Tuning a minibinder against alkaline shock protein

Target, alkaline shock protein from unclassified Candidatus Arthromitus: MNNSIGIVKISDDVITVIAGIAASEVKGVYPLFNSNSGIDSFNKKNIAKGIKVNLSDNKTSIDISVAVEYGIKIPSVIRELQENVKTQVEMFTGVKMQEINVFVQKVISKSE

Starting binder: QKFIFISKEGGRQYIYMEATEEQRKRWDKMKKQYKELKKEVEKAKKDGDAEKYRKLKLRLMMLEFILENFKIEPQ

A model of the two together, with the target as the first chain:
């Protein structure tokens, strides 16, 4: 299998943005980035709130802090979040994340 | 998966991997997806579907960011 054509360089900012967007797609999950501004506030610093990408020779993991909607089935929603993040990072970058660690910071009543 | 190495440059972490034909195919697929998604965003806006427009627009901006920050460097 000799198919190398050079070297791909990927920043952790790319992984961070993918993870943040993937988390936001899960129903009942609220990322910590400011969603009040909607799409007008897209930038990597805002998306990166509550996300840490850990890269080392032997470990690739993402720590994601979120809020969740009151009344959801948290274990199943968290599993869905972990799978969506892992899948999309691999789909777009080819990087397989070994762990997706999710921290639920608060539970929100949907009153806005 | 095998990384060549991981470095810190200007306060960022970078992963360096072999660029393979699969990486090239992934890149080409993303470019095609981006073009199609632009059309879907415009359709959602024209249809007045605010929730669909918001979700598709966010994904479009994500793809733009990925495509701007993906590099293949010769050895």
């Amino acid at each position: 299998m000799n198919n190398s054509i050079g070297i791909v360089k990927i920043s952790d900012d790319v992984i961070t943005v993918i993870a943040g967007i993937a988390a936001s797609e899960v129903k009942g999950v609220y990322p910590l980035f400011n969603s009040n501004s909607g799409i007008d506030s897209f930038n990597k610093k805002n998306i990166a709130k509550g996300i840490k990408v850990n890269l080392s020779d032997n470990k690739t993991s993402i720590d994601i802090s979120v809020a969740v909607e009151y009344g959801i089935k948290i274990p199943s929603v968290i599993r869905e979040l972990q799978e969506n993040v892992k899948t999309q990072v691999e789909m777009f970058t080819g990087v397989k994340m070994q762990e997706i660690n999710v921290f639920v910071q608060k539970v929100i009543s949907k009153s806005e | 998966q095998k990384f060549i190495f991981i470095s810190k440059e200007g306060g960022r972490q970078y992963i360096y991997m072999e660029a393979t034909e699969e990486q090239r195919k992934r890149w080409d697929k993303m470019k095609k997806q981006y073009k199609e998604l632009k059309k879907e965003v415009e359709k959602a806006k024209k249809d007045g579907d605010a929730e669909k427009y918001r979700k598709l627009k966010l994904r479009l901006m994500m793809l733009e960011f990925i495509l701007e920050n993906f590099k293949i460097e010769p050895q």

All structures and binding effects here come from computation rather than experiment.

1. The first candidate puts Gln1→Glu + Thr20→Asn + Met62→Phe into the starting design, the baseline until something improves on it. Gln1 touches target Val95 and Lys96, Thr20 grazes Asn3 and Ile5, and helical Met62 rests on Ile18, Ile21 and Phe92. Predicted binding is far weaker. Phe62 meets target Val17 and Ile21 but misses Ile18 and Phe92, while Glu1 and Asn20 disengage. A rigid ring may fit this hydrophobic patch poorly.

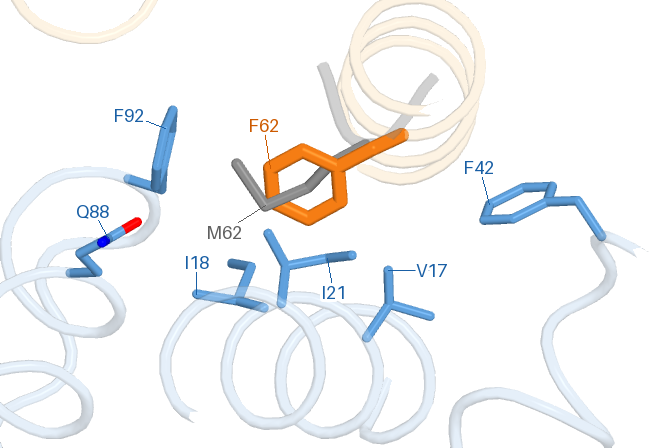
Met62→Phe (old side chain gray, new orange) with target Val17, Ile18, Ile21 and Phe92 (blue). Here and below, any dashes link polar atoms that lie close in one sampled model; the description keeps to bonds found in a majority of the models.

2. Phe3→Ile + Ile66→Val changes a loop residue on target Thr60 and Val95, and a second-helix residue on Val14, Ile18 and Phe92. Predicted binding is about the same. Ile3 only brushes the target and Val66 loses Phe92, so the lost contacts look dispensable.

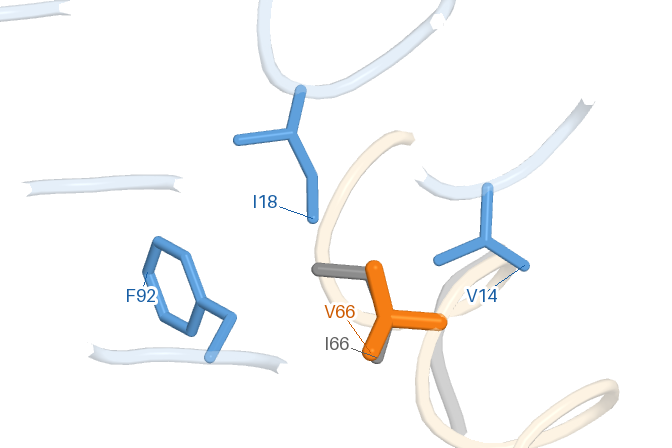
Ile66→Val with target Val14, Ile18 and Phe92.

3. Glu18→Gln + Glu21→Thr replaces residues that skim the target, the first at Ser4 and Gly6, the second at Asn3. The candidate is predicted to bind much like the baseline. Gln18 hydrogen-bonds to target Asn2, but such a peripheral bond probably gains little over bonding to water.

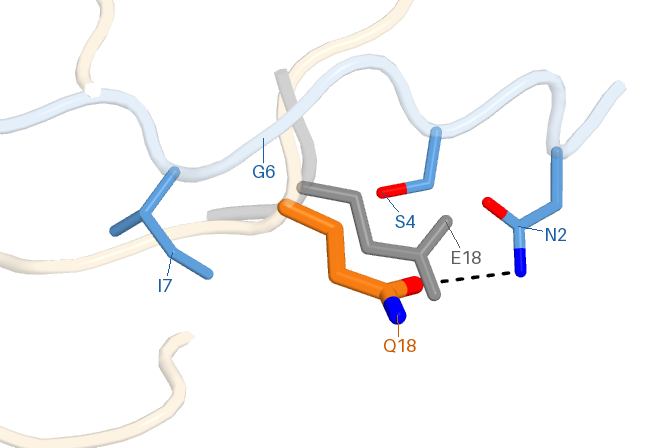
Glu18→Gln with target Asn2, Ser4 and Gly6.

4. Next is Phe3→Ile + Met61→Leu + Ile66→Met. Phe3 touches target Thr60 and Val95, Met61 touches Phe42, and Ile66 covers Val14, Ile18 and Phe92. Predicted binding is weaker. Both helix positions keep their partners, while Ile3 and nearby Gln1 lose theirs. Since candidate 2 tolerates Ile3, side-chain shape at 61 or 66 is the likelier cause.

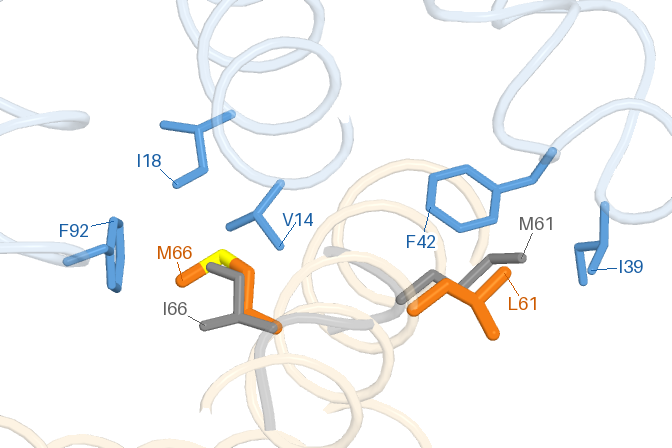
Ile66→Met and Met61→Leu with target Val14, Ile18, Phe42 and Phe92.

5. Glu9→Gln + Gln13→Thr + Glu18→Asp alters the binder's strands. Glu9 forms a salt bridge with target Lys9, Gln13 contacts Asp12, Val53 and Leu55, and Glu18 skims Ser4. Predicted binding hardly moves. The bridge and the Val53 bond disappear, Thr13 keeps the backbone pairing with target Asp12, and Asp18 leans on Ser4. The bridge seems to contribute little.

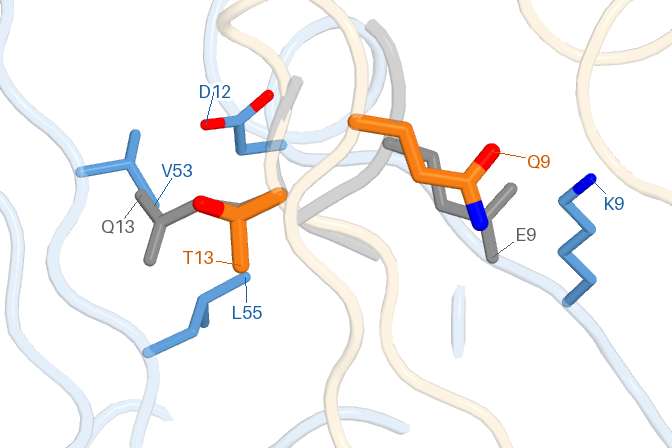
Gln13→Thr and Glu9→Gln with target Lys9, Asp12, Val53 and Leu55.

6. In Arg26→Glu + Lys71→Arg, the outgoing first-helix arginine bonds to the target's Met91 backbone and lies against Phe92, while Lys71 pairs with target Lys9 through the backbone. Predicted binding is essentially unchanged. Glu26 scarcely reaches Met91, suggesting a minor position, and Arg71 preserves the pairing.

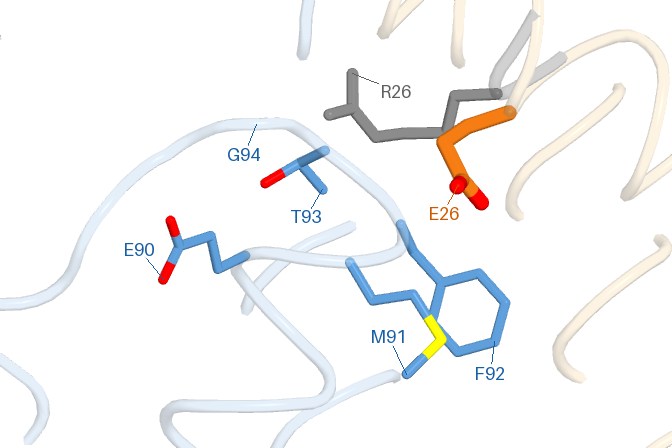
Arg26→Glu with target Met91 and Phe92.

7. Glu9→Asp + Ile15→Val + Met17→Val shortens the partner of target Lys9 and two second-strand residues paired with target Ile10 and Val8. Ile15 also touches target Leu55 and Val95. This candidate is predicted to bind more weakly. Asp9 loses the bridge and Val15 trades Val95 for Ile10, though the backbone bonds survive. As candidate 5 manages without the bridge, reduced hydrophobic filling is the more plausible cost.

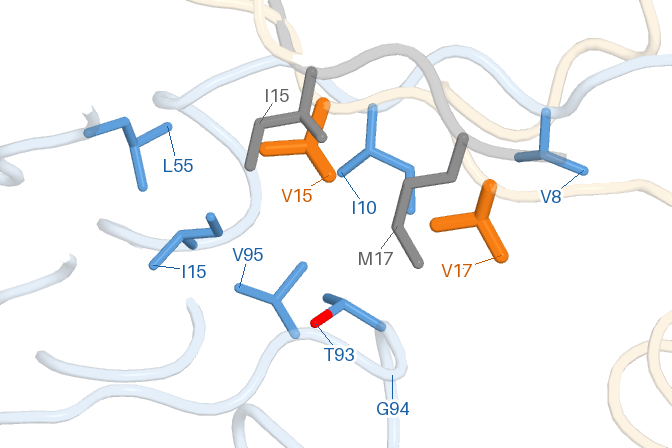
Ile15→Val and Met17→Val with target Val8, Ile10, Leu55 and Val95.

8. Gln13→Met + Gln23→Met + Glu73→Asp comes next. The glutamines bond to the target backbone at Val53 and Thr93 respectively, and Glu73 pairs with Ile7. Predicted binding stays level. Both of those glutamine bonds vanish, but Met23 still touches target Val8, and strand pairing persists at 13 and 73, which may matter more.

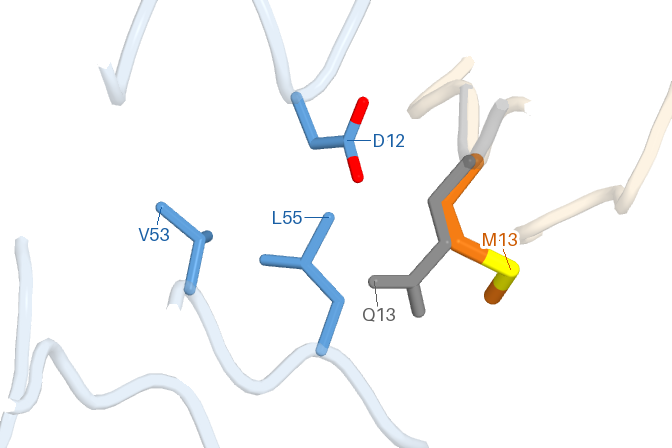
Gln13→Met with target Asp12, Val53 and Leu55.

9. Lys57→Val + Ile66→Leu + Lys71→Trp changes a helix residue with no steady partner, the residue on target Val14, Ile18 and Phe92, and the backbone partner of Lys9. The result is weaker predicted binding. Val57 reaches target Ile39, Trp71 lies against Lys9, and Leu66 keeps the same neighbours, so contacts do not explain it. Given candidates 2 and 4, position 66 may prefer a beta-branched shape.

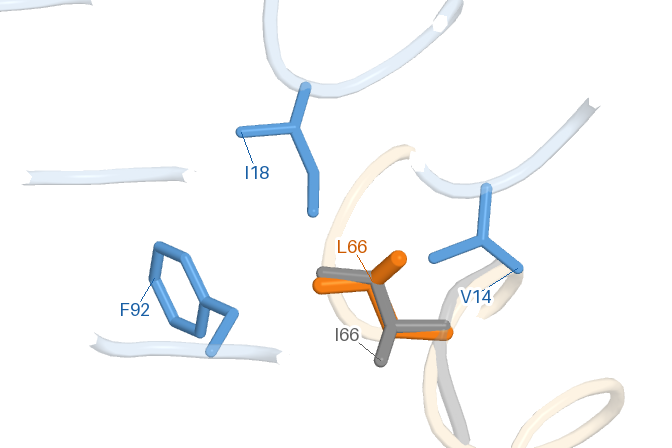
Ile66→Leu with target Val14, Ile18 and Phe92.

10. Consider Ile15→Asn + Tyr53→Glu + Met62→Arg. Ile15 sits on target Leu55 and Val95, Tyr53 has no lasting contact, and Met62 covers Ile18, Ile21 and Phe92. The candidate is predicted to bind far more weakly. Asn15 bonds to target Asp12 but loses Val95, Arg62 exchanges Ile18 and Phe92 for Phe42, and Glu53 stays unengaged. Polar groups probably pay heavily for shedding water at these greasy sites.

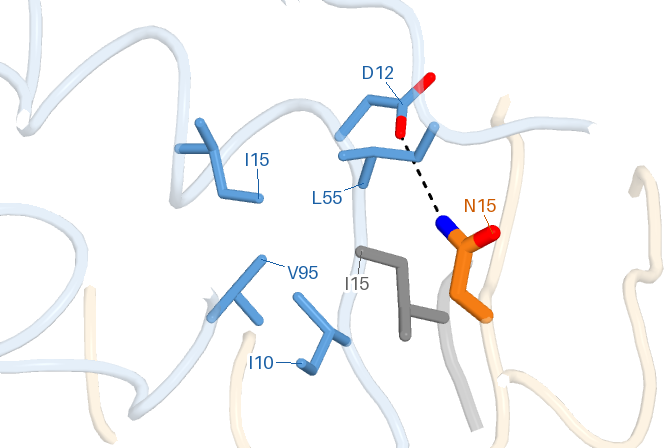
Ile15→Asn with target Ile10, Asp12, Leu55 and Val95.

11. Glu9→Ala + Phe65→Leu + Lys71→Tyr replaces two partners of target Lys9 and a second-helix ring lying across Asp13, Val14, Val17 and Lys44. Predicted binding is weaker. Ala9 drops the bridge, Tyr71 keeps its pairing, and Leu65 touches the same residues. Leucine may cover that surface less fully, though nothing isolates its effect.

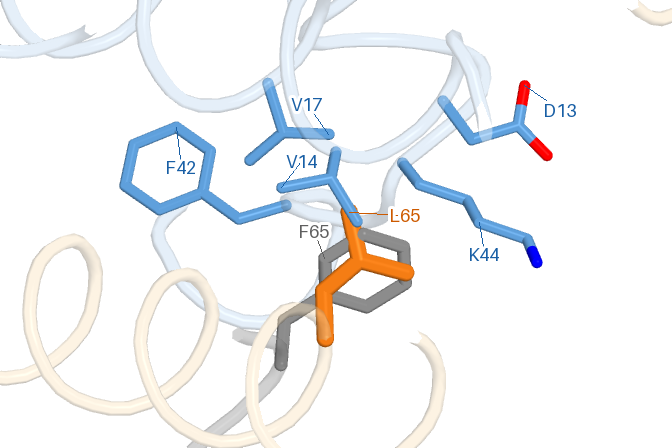
Phe65→Leu with target Asp13, Val14, Val17 and Lys44.

12. Arg24→Tyr + Glu73→Ile changes a first-helix residue resting on target Ile5 and a third-strand residue paired with Ile7. This candidate is predicted to bind more tightly and becomes the baseline. Tyr24 adds a hydrogen bond to the target's Ile5 backbone, and Ile73 retains the pairing. The new bond, isoleucine's preference for strands, or both could be responsible.

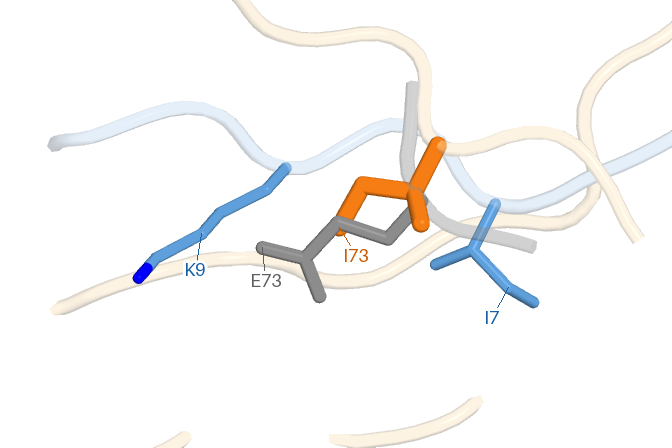
Glu73→Ile with target Ile7 and Lys9.

13. In Phe5→Arg + Met17→Phe, the original Phe5 has no steady partner, while Met17 touches target Val8 and Val95. Predicted binding is similar, so the baseline stays. Arg5 remains unengaged and Phe17 adds target Ile10. There appears to be room for a ring, but little reward.

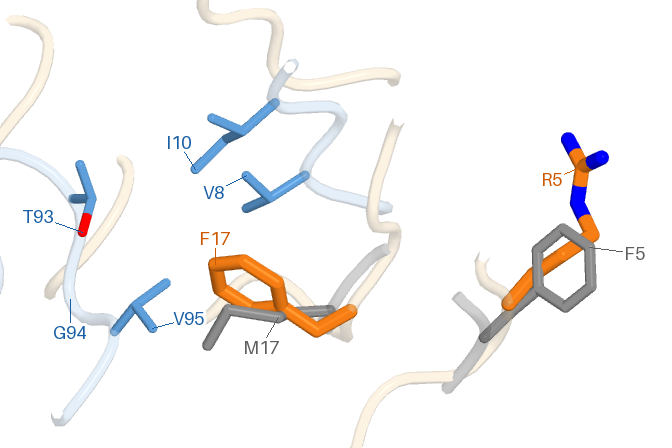
Met17→Phe and Phe5→Arg with target Val8, Ile10 and Val95.

14. Met17→Ile + Tyr24→Phe + Ile72→Trp alters the residue on target Val8 and Val95, the one bonded to Ile5, and one grazing Ile7 and Val8. Weaker predicted binding follows. Trp72 gains target Ile5 and Val8, but Ile17 shifts its packing to Ile10 and Phe24 disengages. The missing hydroxyl may matter, as may beta-branching at 17, echoing candidate 7.

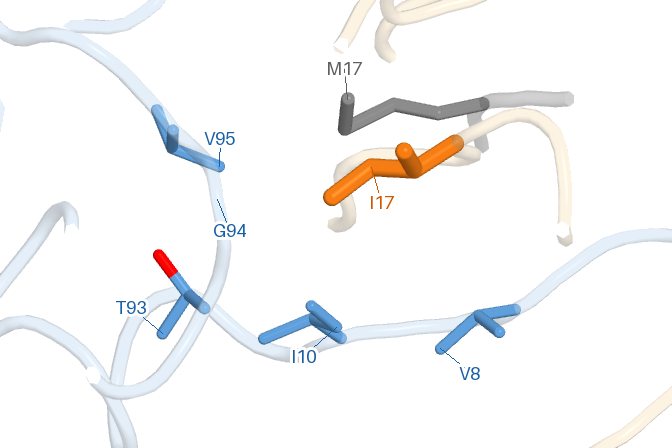
Met17→Ile with target Val8, Ile10 and Val95.

15. Now take Gln23→Asp + Phe70→Met + Ile73→Tyr. Gln23 contacts target Val8 and Thr93, Phe70 touches those and Ile10, and Ile73 pairs with Ile7. Predicted binding is stronger, and all three replacements enter the baseline. Asp23 loses the Thr93 bond and Met70 loses Val8, while Tyr73 keeps its pairing and adds target Lys9. A ring lying along lysine's aliphatic stem could help, but the credit cannot be divided.

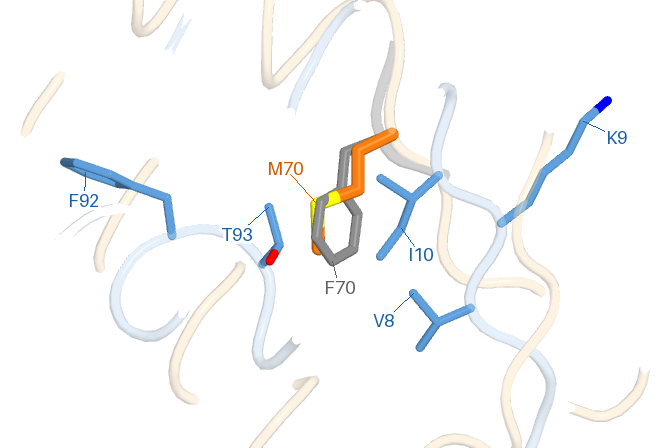
Phe70→Met with target Val8, Ile10 and Thr93.

16. Gln1→Glu + Ala19→Asn changes the terminal residue on target Val95 and Lys96, and a small strand residue nestled against Gly6 and Ile7. The candidate is predicted to bind more weakly and is dropped. Glu1 detaches, as in candidate 1. Asn19 reaches target Val8, but binder Asp23 loses that contact and Tyr24 loses its hydrogen bond, which suggests crowding.

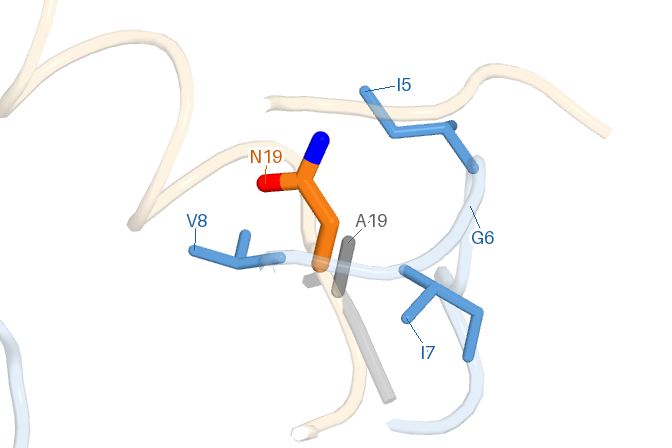
Ala19→Asn with target Ile5, Gly6, Ile7 and Val8.

17. Gln13→Trp + Glu18→Pro + Met61→Phe replaces residues touching target Asp12, Ser4 and Phe42 respectively. Predicted binding is stronger, making this the baseline. Trp13 keeps the backbone pairing and Pro18 makes only glancing contact. Phe61 spreads across target Val17, Phe42, Asn43 and Ile47, and binder Tyr53, Arg54 and Lys57 join in around Ile39 and Phe42. Broader helix packing is a likely contributor, though it is not tested alone.

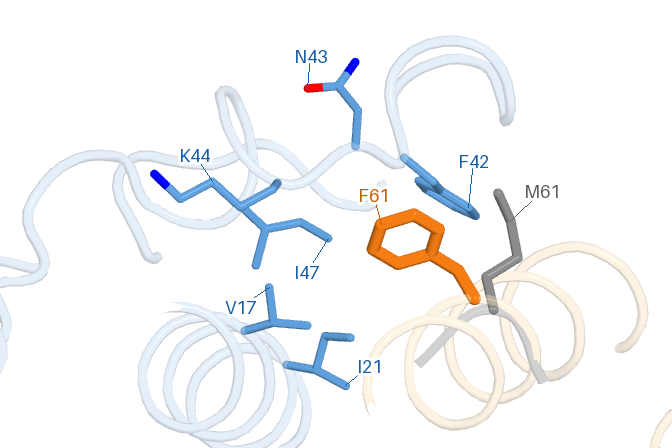
Met61→Phe with target Val17, Phe42, Asn43 and Ile47.

Candidate 17 is the best overall and is predicted to bind far more tightly than the start. It carries Gln13→Trp + Glu18→Pro + Gln23→Asp + Arg24→Tyr + Met61→Phe + Phe70→Met + Glu73→Tyr.

Final binder: QKFIFISKEGGRWYIYMPATEEDYKRWDKMKKQYKELKKEVEKAKKDGDAEKYRKLKLRLFMLEFILENMKIYPQ

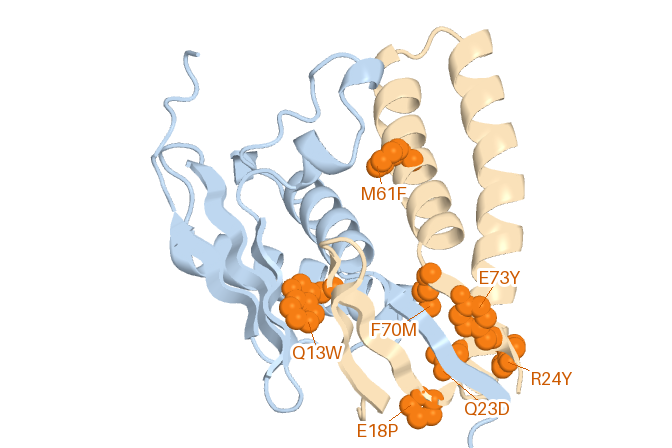
The final complex, target pale blue and binder pale orange, with side chains that differ from the start as orange spheres.

The predictions favor a binder whose strands pair with the target from Ile5 to Asp12, through binder positions 13, 15, 17, 19, 71 and 73, while a helix covers the hydrophobic surface around target Val14, Ile18, Ile21, Phe42 and Phe92. Because replacements come in groups, individual preferences are inferences. Around the strands, they point to isoleucine at 15, methionine or phenylalanine at 17, a small residue at 19, and tyrosines at 24 and 73, with glutamine holding the terminus at 1. On the helix, they point to aromatic rings at 61 and 65, flexible methionine at 62, and isoleucine or valine at 66.

The predictions argue against polar side chains at 15 or 62, a ring at 62, beta-branching at 17 and glutamate at 1. The binder's polar side-chain contacts at 9, 13, 23 and 26 look comparatively expendable.